# Mutating an antibody Fv against a Nocardioides STAS domain protein

The target is a STAS domain-containing protein from Nocardioides: MHEPSPLPTLLKISLVPDAPYLFLDLGGELDLSGVGEVPMHAYADRRDITTVLVDLGELTFCDATGLRTLLSFQHAQEELGRTVSVVRASPVVWRLMRICGLTERLEFTPQLDTAV

The starting Fv, with each chain numbered sequentially: VH: QVQLVQSGAEVKKPGSSVKVSCKASGGKIGRKKYSWVRQAPGQGLEWMGSINKSLGITNYAQKFQGRVTITADESTSTAYMELSSLRSEDTAVYYCAREKFLDWRHWGQGTLVTVSS VL: DIQMTQSPSSVSASVGDRVTITCRASQGIIAFLNWYQQKPGKAPKLLIYAANILASGVPSRFSGSGSGTDFTLTISSLQPEDFATYYCQQTYDHPTFGQGTKVEIK

Predicted structure:
Amino acid sequence: MHEPSPLPTLLKISLVPDAPYLFLDLGGELDLSGVGEVPMHAYADRRDITTVLVDLGELTFCDATGLRTLLSFQHAQEELGRTVSVVRASPVVWRLMRICGLTERLEFTPQLDTAV
Amino acid sequence: QVQLVQSGAEVKKPGSSVKVSCKASGGKIGRKKYSWVRQAPGQGLEWMGSINKSLGITNYAQKFQGRVTITADESTSTAYMELSSLRSEDTAVYYCAREKFLDWRHWGQGTLVTVSS
Amino acid sequence: DIQMTQSPSSVSASVGDRVTITCRASQGIIAFLNWYQQKPGKAPKLLIYAANILASGVPSRFSGSGSGTDFTLTISSLQPEDFATYYCQQTYDHPTFGQGTKVEIK
């Protein structure tokens, strides 16, 4: 197969600021084809954002490259003085994170203030 | 505070369709996931499907695949559930619920749909 | 789909009793389990999410425990307003509910 086609990424991203939060939602597949879509320094000029909340509940596939990308995103946001928490994960993401020993490296906080 | 207000009760004939609406007060961004759950008289709760408005992703329970359509209108903050090819077994109270991560705290008041021959 | 099995189907109890309801998943769901209270004619009310986190405004006599496949809701001292039907719900995959446990006054 030699057909060079512009394949669409299977990753779906929603990134929405709602101070003091920045919400990142990912859906579909997070792998090498989608890693460039994750904006490492999103909203870097917003000083009113202190907490990044990551929802991975709609991911149907994630590999080691995808997980590494999430860790890089976490690091980039922490350099901006923000905390980063994963508040939901799909079964495939949970299994991969546990296999890789990474659940403690991504801060999990299932409890959120629902007033926002 | 978020409140979910559903459309009123309906009486339907077998073979027809029903479309129930669920309007979210508060006008917050449409990043939330909305689920539809039904409860037949004297029975338990049954998840039908969900829509994640932020990602444009819908999921349906296998039992309802092909008969249920869940949509959302961002401009009116309203989610919809349409169930087609109604049968008497579809008589139930239909609830919408907003899922904020793991927290399913917000439920609509319920909409009774009665399917009678 | 992940099947959720509650036991018992009903409990007859007096005010002040400790009531325990169990919920078993057909496969591991980590801690992605919610508990709901439902009274006749009303929508379900969230009591516990993530297996053991008390929802805001819920009395501390309610507690949840468990992980994996076996989960428990405990009411430490039953009050008159606690007579209702209780449901577990897994949120690990496409949500499914237990069949319910009715708590009745003795």
């Amino acid at each position: 197969m030699h057909e060079p086609s512009p394949l669409p990424t299977l990753l779906k991203i929603s990134l929405v600021p709602d101070a003091p939060y920045l919400f990142l939602d990912l859906g579909g597949e997070l792998d090498l084809s989608g890693v460039g879509e994750v904006p490492m320094h999103a909203y870097a000029d917003r000083r009113d954002i202190t907490t990044v909340l990551v929802d991975l509940g709609e991911l149907t596939f994630c590999d080691a490259t995808g997980l590494r990308t999430l860790l890089s995103f976490q690091h980039a946001q922490e350099e901006l003085g923000r905390t980063v928490s994963v508040v939901r994960a799909s079964p495939v993401v949970w299994r991969l994170m546990r296999i890789c020993g990474l659940t403690e490296r991504l801060e999990f906080t299932p409890q959120l203030d629902t007033a926002v | 505070q978020v409140q979910l207000v559903q459309s009123g009760a309906e009486v339907k004939k077998p073979g027809s369709s029903v479309k129930v609406s669920c309007k979210a007060s508060g006008g917050k961004i449409g990043r939330k996931k909305y689920s539809w759950v039904r409860q037949a008289p004297g029975q338990g709760l049954e998840w039908m499907g969900s829509i994640n408005k932020s990602l444009g992703i819908t999921n349906y329970a296998q039992k309802f695949q092909g008969r249920v359509t869940i949509t959302a209108d961002e401009s009116t903050s309203t989610a919809y559930m349409e169930l087609s090819s109604l049968r008497s077994e579809d008589t139930a109270v239909y609830y919408c619920a907003r899922e904020k991560f793991l927290d399913w705290r917000h439920w609509g008041q319920g909409t009774l749909v009665t399917v009678s021959s | 789909d992940i099947q959720m099995t509650q036991s018992p189907s009903s409990v007859s109890a007096s005010v002040g009793d400790r009531v325990t309801i169990t919920c078993r998943a057909s496969q591991g769901i980590i801690a992605f389990l919610n508990w709901y209270q439902q009274k006749p004619g009303k929508a379900p009310k969230l009591l516990i999410y993530a297996a053991n986190i008390l929802a805001s405004g819920v009395p501390s006599r309610f507690s949840g425990s468990g992980s994996g496949t076996d989960f428990t809701l405990t009411i430490s001292s039953l009050q008159p307003e606690d007579f209702a039907t209780y449901y577990c719900q897994q949120t690990y995959d496409h949500p499914t509910f237990g069949q319910g446990t009715k708590v009745e006054i003795k």

Every structure and binding outcome here was predicted by computation, not measured.

## Mutant 1

The predicted binding call for light-chain Y92F was a large gain. In CDR-L3, tyrosine had rested against target P91, while phenylalanine reached W94 too. Dropping the hydroxyl probably suited this nonpolar helical patch. The mutant became the working design.

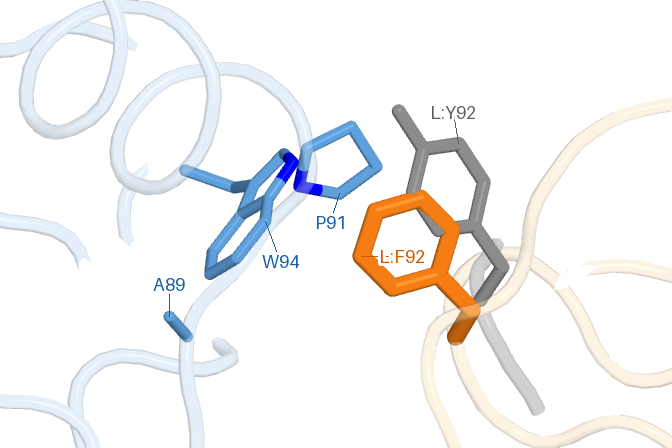
Light-chain Y92F near target P91 and W94, with the old side chain gray, the new one orange and target residues blue. Each close-up shows one of several predicted models, with close polar atoms joined by dashes; the text counts only contacts that most of the models share.

## Mutant 2

With heavy-chain F101Y and L102F plus light-chain D93G, the Fv was predicted to bind about as strongly. The pose shifted. Heavy-chain F102 settled against target V87 and P110, but position 101 lost target D55 and light-chain G93 only grazed target P91. Gains and losses may have cancelled, and nothing was kept.

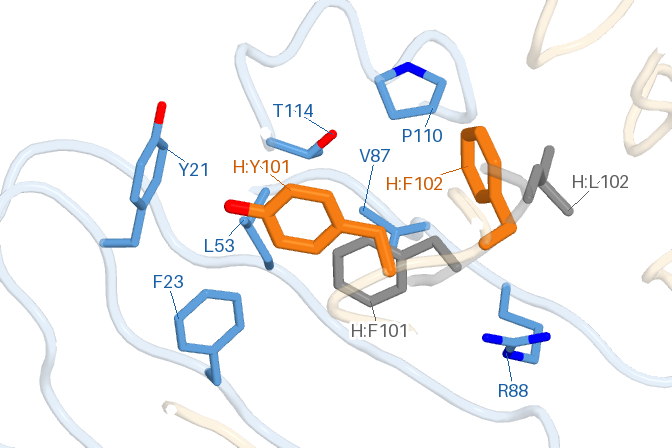
Heavy-chain F101Y and L102F near target F23, V87 and P110.

## Mutant 3

Heavy-chain S54R, N59T and E99V came next, and sharply diminished predicted binding. Heavy-chain N59 had hydrogen-bonded to target E58, and heavy-chain E99 had formed a salt bridge with target R88. Losing those pairings may have hurt, but the rejected mutant could not be placed reliably enough to tell.

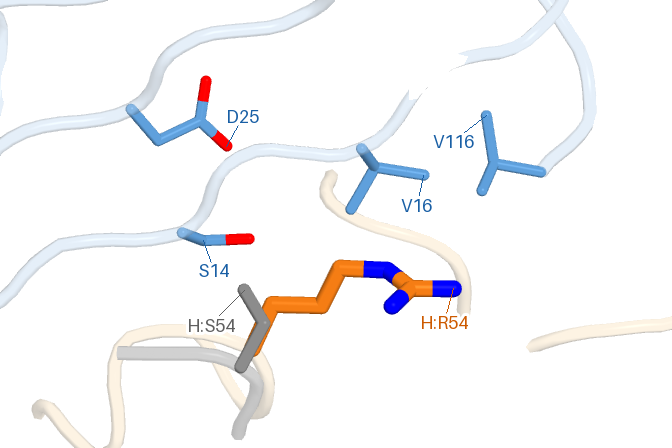
Heavy-chain S54R near target S14, V16 and D25.

## Mutant 4

For heavy-chain I29F, K100L and F101Y, the computed call was a gain. L100 lay against target T114, whereas lysine had bonded to the backbone of target V116. Y101 retained the ring's neighbours, target F23, D55, V87 and L112, but lost a backbone hydrogen bond to target R88. Position 29 made no steady contact. No single mutation could be credited, and all three joined the working design.

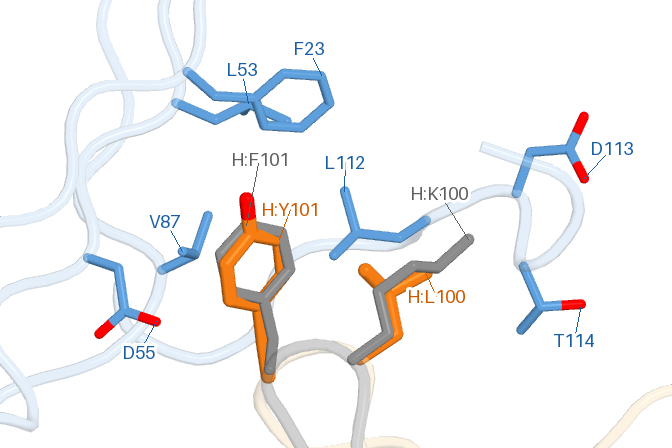
Heavy-chain F101Y and K100L near target F23, V87, L112 and T114.

## Mutant 5

Given heavy-chain N52Y, L55K and Y101I with light-chain F32V, the Fv was expected to bind far less strongly. No dependable pose emerged. Heavy-chain L55 had covered the target strands around K12, S14 and D25, where lysine might have met repulsion from K12. Two contacting aromatic rings also disappeared, leaving the cause open. The set was discarded.

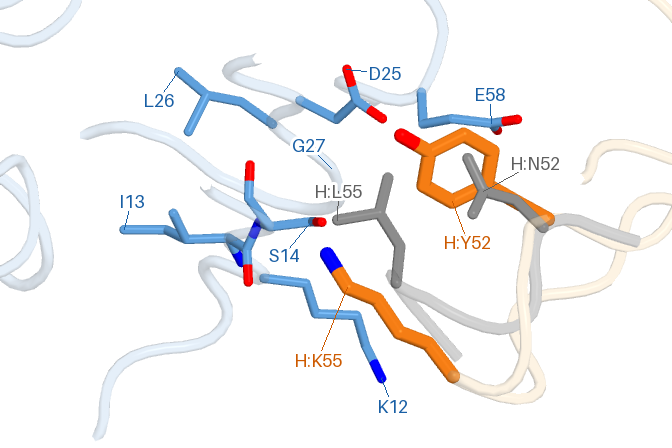
Heavy-chain L55K and N52Y, overlaid on the earlier design's pose, near target K12, D25 and E58.

## Mutant 6

Heavy-chain K32R and K53I were examined with light-chain I30E and A55Q, and predicted binding was enhanced. Light-chain E30 preserved isoleucine's contact with target W94 and added a salt bridge to target R98, a plausible benefit. Heavy-chain R32 lost lysine's hydrogen bond to target V116, and the other two mutations made no steady contact. Meanwhile, heavy-chain N52 and S54 gained hydrogen bonds to target E58 and D25, respectively. All four mutations were carried forward.

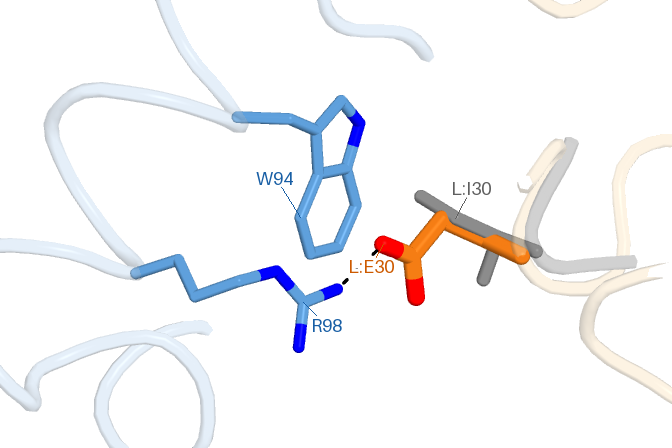
Light-chain I30E near target W94 and R98.

## Mutant 7

The modelled call for heavy-chain S54H, G56Q and Y101W was a loss. H54 added a hydrogen bond to target S14, Q56 bonded through its backbone to target K12, and W101 spread onto target F23 and L53. These richer contacts did not explain the decline, and the working design stood.

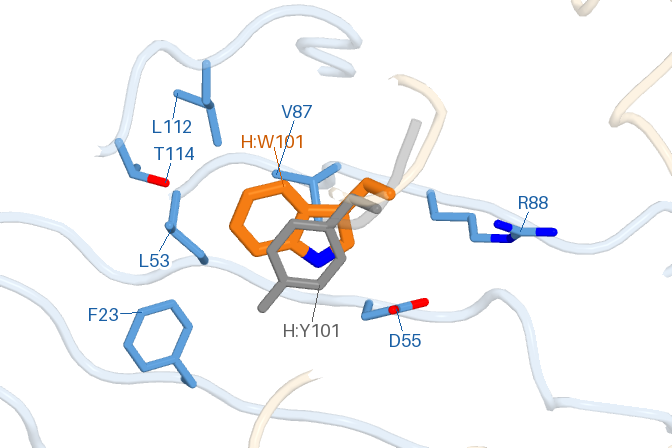
Heavy-chain Y101W near target F23, L53, V87 and L112.

## Mutant 8

Carrying heavy-chain L55V and L100H plus light-chain Y49L, the Fv was predicted to bind less strongly. The shorter valine no longer reached target I13, S14 or L26, suggesting that leucine's length mattered on these strands. Heavy-chain H100 gained hydrogen bonds to target T114 and A115, while light-chain position 49 stayed marginal. None was adopted.

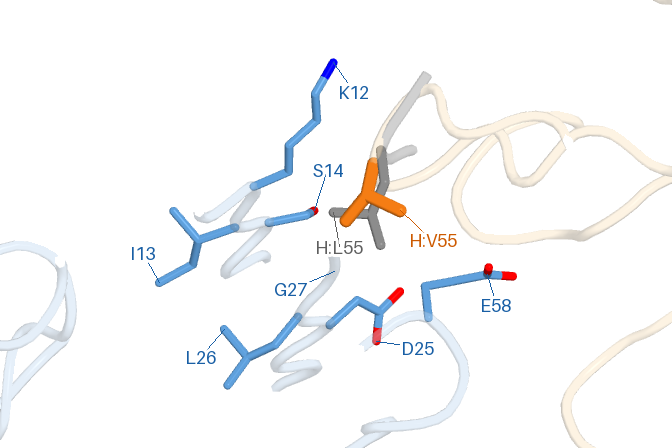
Heavy-chain L55V near target I13, S14 and L26.

## Mutant 9

Heavy-chain R31Y, G56N, Y101S and L102Q together diminished computed binding. Y31 replaced a salt bridge to target D18 with a hydrogen bond. In CDR-H3, S101 traded ring packing for hydrogen bonds to target V87 and R88, and Q102 let go of target F108 and P110. Polar side chains probably covered this greasy patch poorly. The set was dropped.

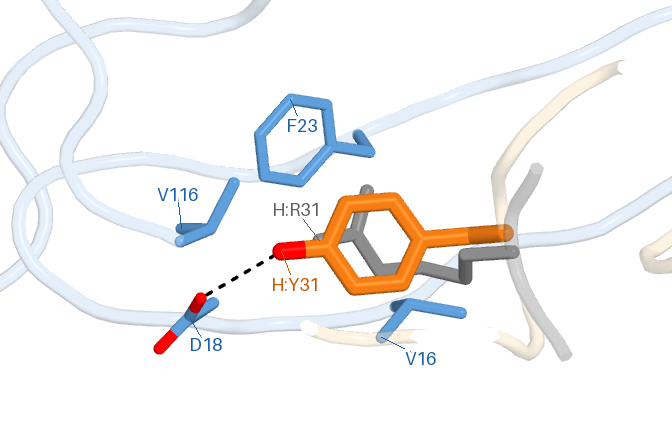
Heavy-chain R31Y near target V16, D18 and F23.

## Mutant 10

The predicted call for light-chain F92W was essentially no change. Tryptophan touched target P91 and W94 just as phenylalanine had, so the larger ring apparently offered nothing extra. Phenylalanine stayed.

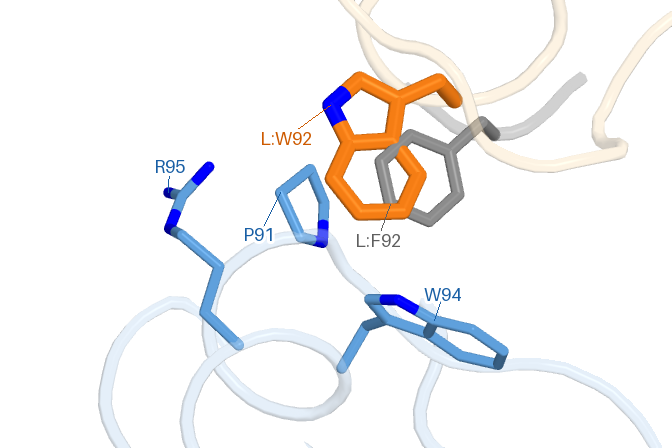
Light-chain F92W near target P91 and W94.

## Mutant 11

With heavy-chain Y101Q alone, the Fv was expected to bind less strongly. Glutamine held on to target V87 and made a backbone hydrogen bond to R88, but surrendered tyrosine's contacts with target D55 and L112. This isolated mutation suggested that a flexible amide could not replace the ring's broad surface. Tyrosine was retained.

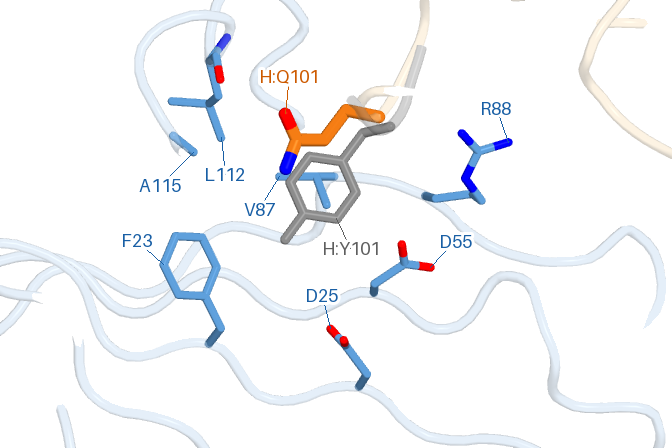
Heavy-chain Y101Q near target D55, V87, R88 and L112.

## Mutant 12

Heavy-chain R32K and R105T were tried with light-chain D93F, and predicted binding fell steeply. Both arginines had only brushed the target, and light-chain F93 touched target P91 as aspartate had. CDR-L2 slipped off target P110 and Q111, but the contacts hardly accounted for so large a drop. Nothing was kept.

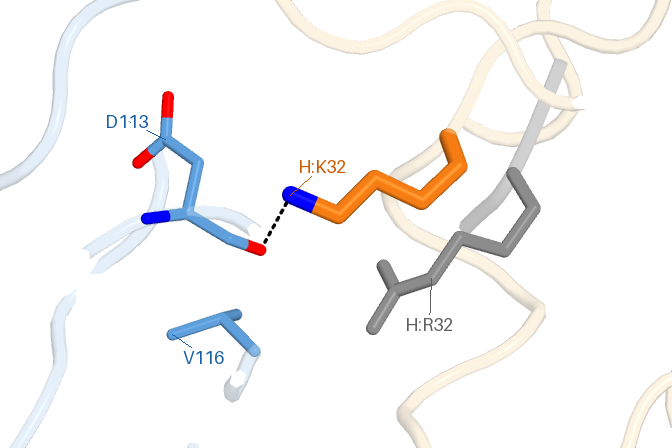
Heavy-chain R32K near target D113 and V116.

## Mutant 13

For heavy-chain L102F with light-chain E30R and Y49F, the computed call was a loss. Light-chain R30 still touched target W94, but the charge reversal removed the salt bridge to target R98, a likely cost. Heavy-chain F102 also moved from target F108 and P110 to V87 and R88. The working design was unchanged.

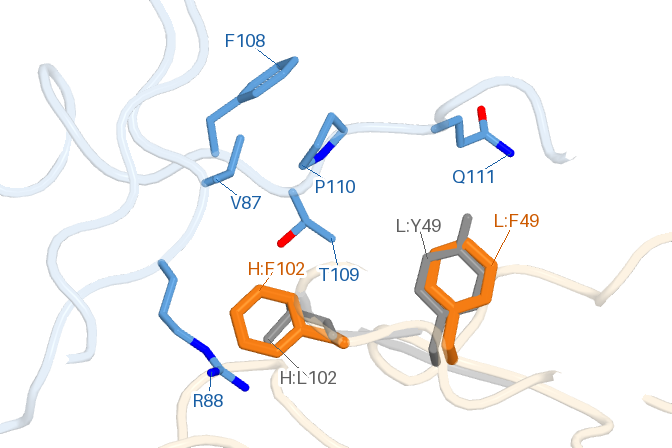
Heavy-chain L102F and light-chain Y49F near target V87, R88, F108 and P110.

## Mutant 14

Once given heavy-chain G56S and light-chain I53H and D93E, the Fv was predicted to bind more strongly. Heavy-chain S56 gained a backbone hydrogen bond to target K12. Light-chain H53 moved from target P110 and Q111 to T109, while light-chain E93 loosened from target P91. Heavy-chain K28 and R98 newly bonded to the backbone of target A115 and T114, respectively, so a better-held C-terminal tail may have helped. This became the working design.

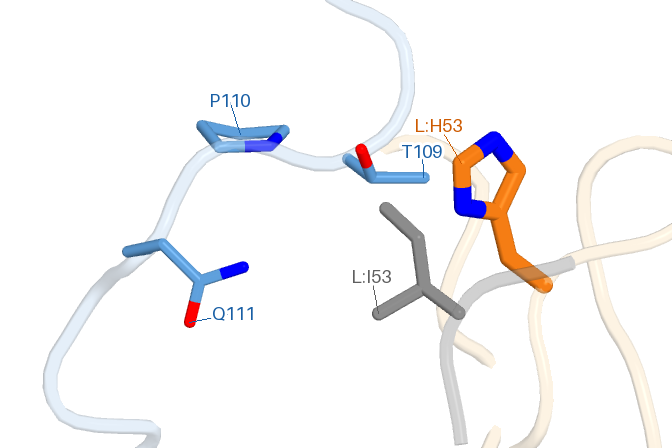
Light-chain I53H near target T109, P110 and Q111.

## Mutant 15

Heavy-chain S54V and S56A, combined with light-chain E30Y and F32T, reduced modelled binding. Light-chain T32 lost the ring's contacts with target W94 and F108, and light-chain Y30 offered target R98 a hydrogen bond in place of a salt bridge. Heavy-chain V54 had no hydroxyl to bond with target D25. Any of these could have contributed, and the mutant was set aside.

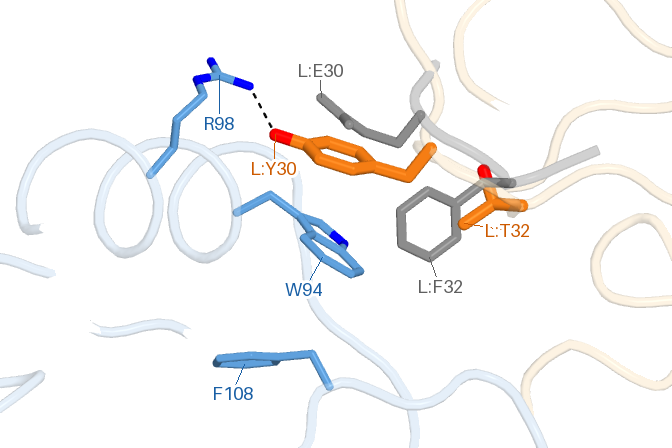
Light-chain E30Y and F32T near target W94, R98 and F108.

## Mutant 16

The predicted call for heavy-chain L55P and L102W with light-chain F32I was a large loss. Proline retained only target K12 and D25 from leucine's broad footprint, and may have distorted CDR-H2. Light-chain I32 kept target F108 but lost W94. Heavy-chain W102's new contacts with target V87 and R88 apparently could not compensate. The set was rejected.

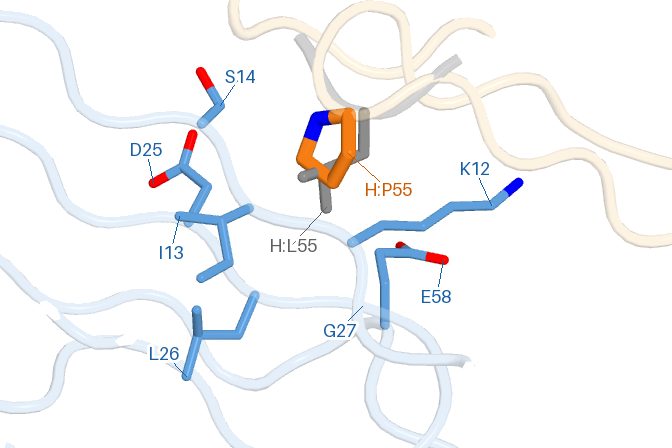
Heavy-chain L55P near target K12, S14, D25 and E58.

## Mutant 17

With just heavy-chain H106M, the Fv was expected to bind less strongly. Histidine had leaned on target T114, whereas methionine found no steady partner. The hydrogen bonds from heavy-chain K28 to target A115 and heavy-chain R98 to target T114 also vanished, suggesting that the ring helped position the tail. Histidine stayed.

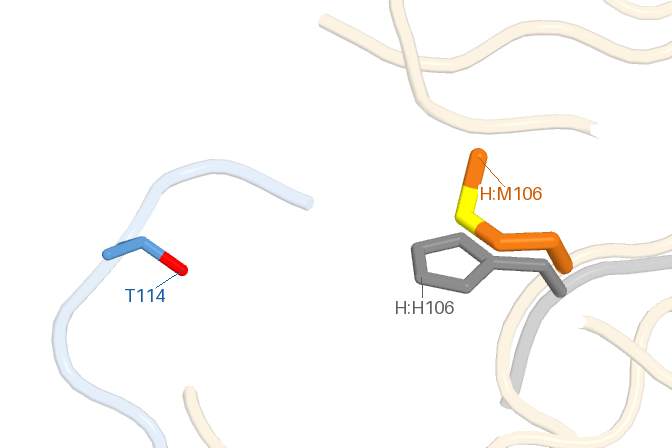
Heavy-chain H106M near target T114.

## Mutant 18

Heavy-chain G27R, S56K and L100I were examined with light-chain E93K, and greatly diminished predicted binding. Heavy-chain K56 lost the backbone bond to target K12, and heavy-chain I100 withdrew from target T114. Heavy-chain K28 and R98 also lost hydrogen bonds to the tail, whose release may have contributed. None of these mutations was kept.

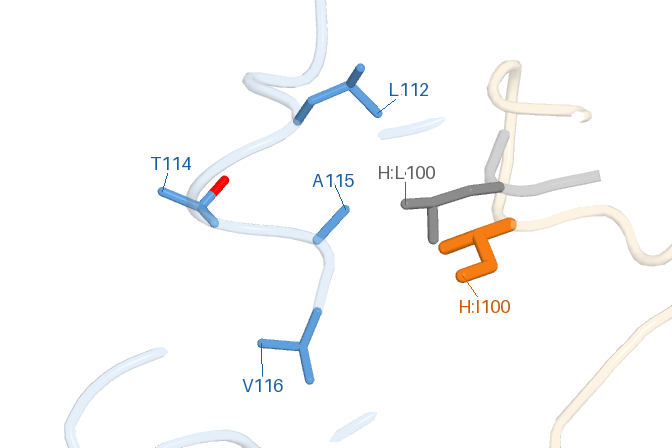
Heavy-chain L100I near target T114, A115 and V116.

## What this target wants

Mutant 14 was the best design overall, predicted to bind far better than the start. It carried heavy-chain I29F, K32R, K53I, G56S, K100L and F101Y, and light-chain I30E, I53H, A55Q, Y92F and D93E.

Its sequence: VH: QVQLVQSGAEVKKPGSSVKVSCKASGGKFGRRKYSWVRQAPGQGLEWMGSINISLSITNYAQKFQGRVTITADESTSTAYMELSSLRSEDTAVYYCARELYLDWRHWGQGTLVTVSS VL: DIQMTQSPSSVSASVGDRVTITCRASQGIEAFLNWYQQKPGKAPKLLIYAANHLQSGVPSRFSGSGSGTDFTLTISSLQPEDFATYYCQQTFEHPTFGQGTKVEIK

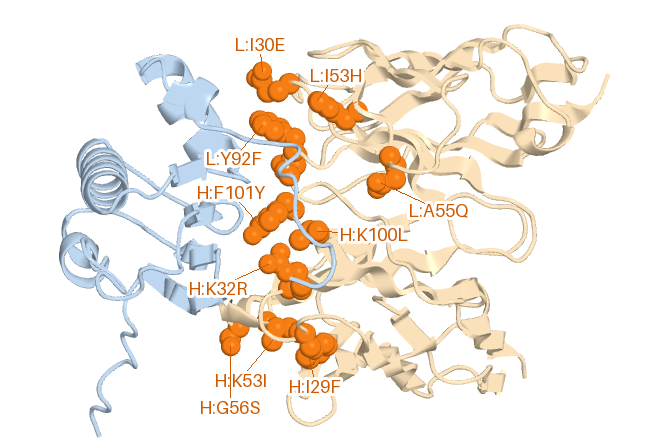
The final complex, with the target pale blue, the binder pale orange and side chains differing from the start as orange spheres.

The predictions favored aromatic rings on the target's nonpolar patches: phenylalanine or tryptophan at light-chain 92 against target P91 and W94, and tyrosine or phenylalanine at heavy-chain 101 against target V87 and L112. They also favored histidine at heavy-chain 106 beside target T114, with heavy-chain K28 and R98 bonding to the tail's backbone.

Evidence from combined mutations was less direct. It favored leucine at heavy-chain 55 across the target strands, phenylalanine at light-chain 32 against target W94 and F108, and glutamate at light-chain 30 facing target R98. The best model also paired heavy-chain E99 with target R88, heavy-chain R31 with target D18, heavy-chain S54 with target D25, and heavy-chain K33, N52 and N59 with target E58.

The predictions argued against replacing the heavy-chain 101 ring with a smaller polar side chain, shortening heavy-chain L55, shrinking light-chain F32, breaking the salt bridges to target R88 and R98, or loosening the tail. Extra bulk and extra contacts alone did not reliably improve predicted binding.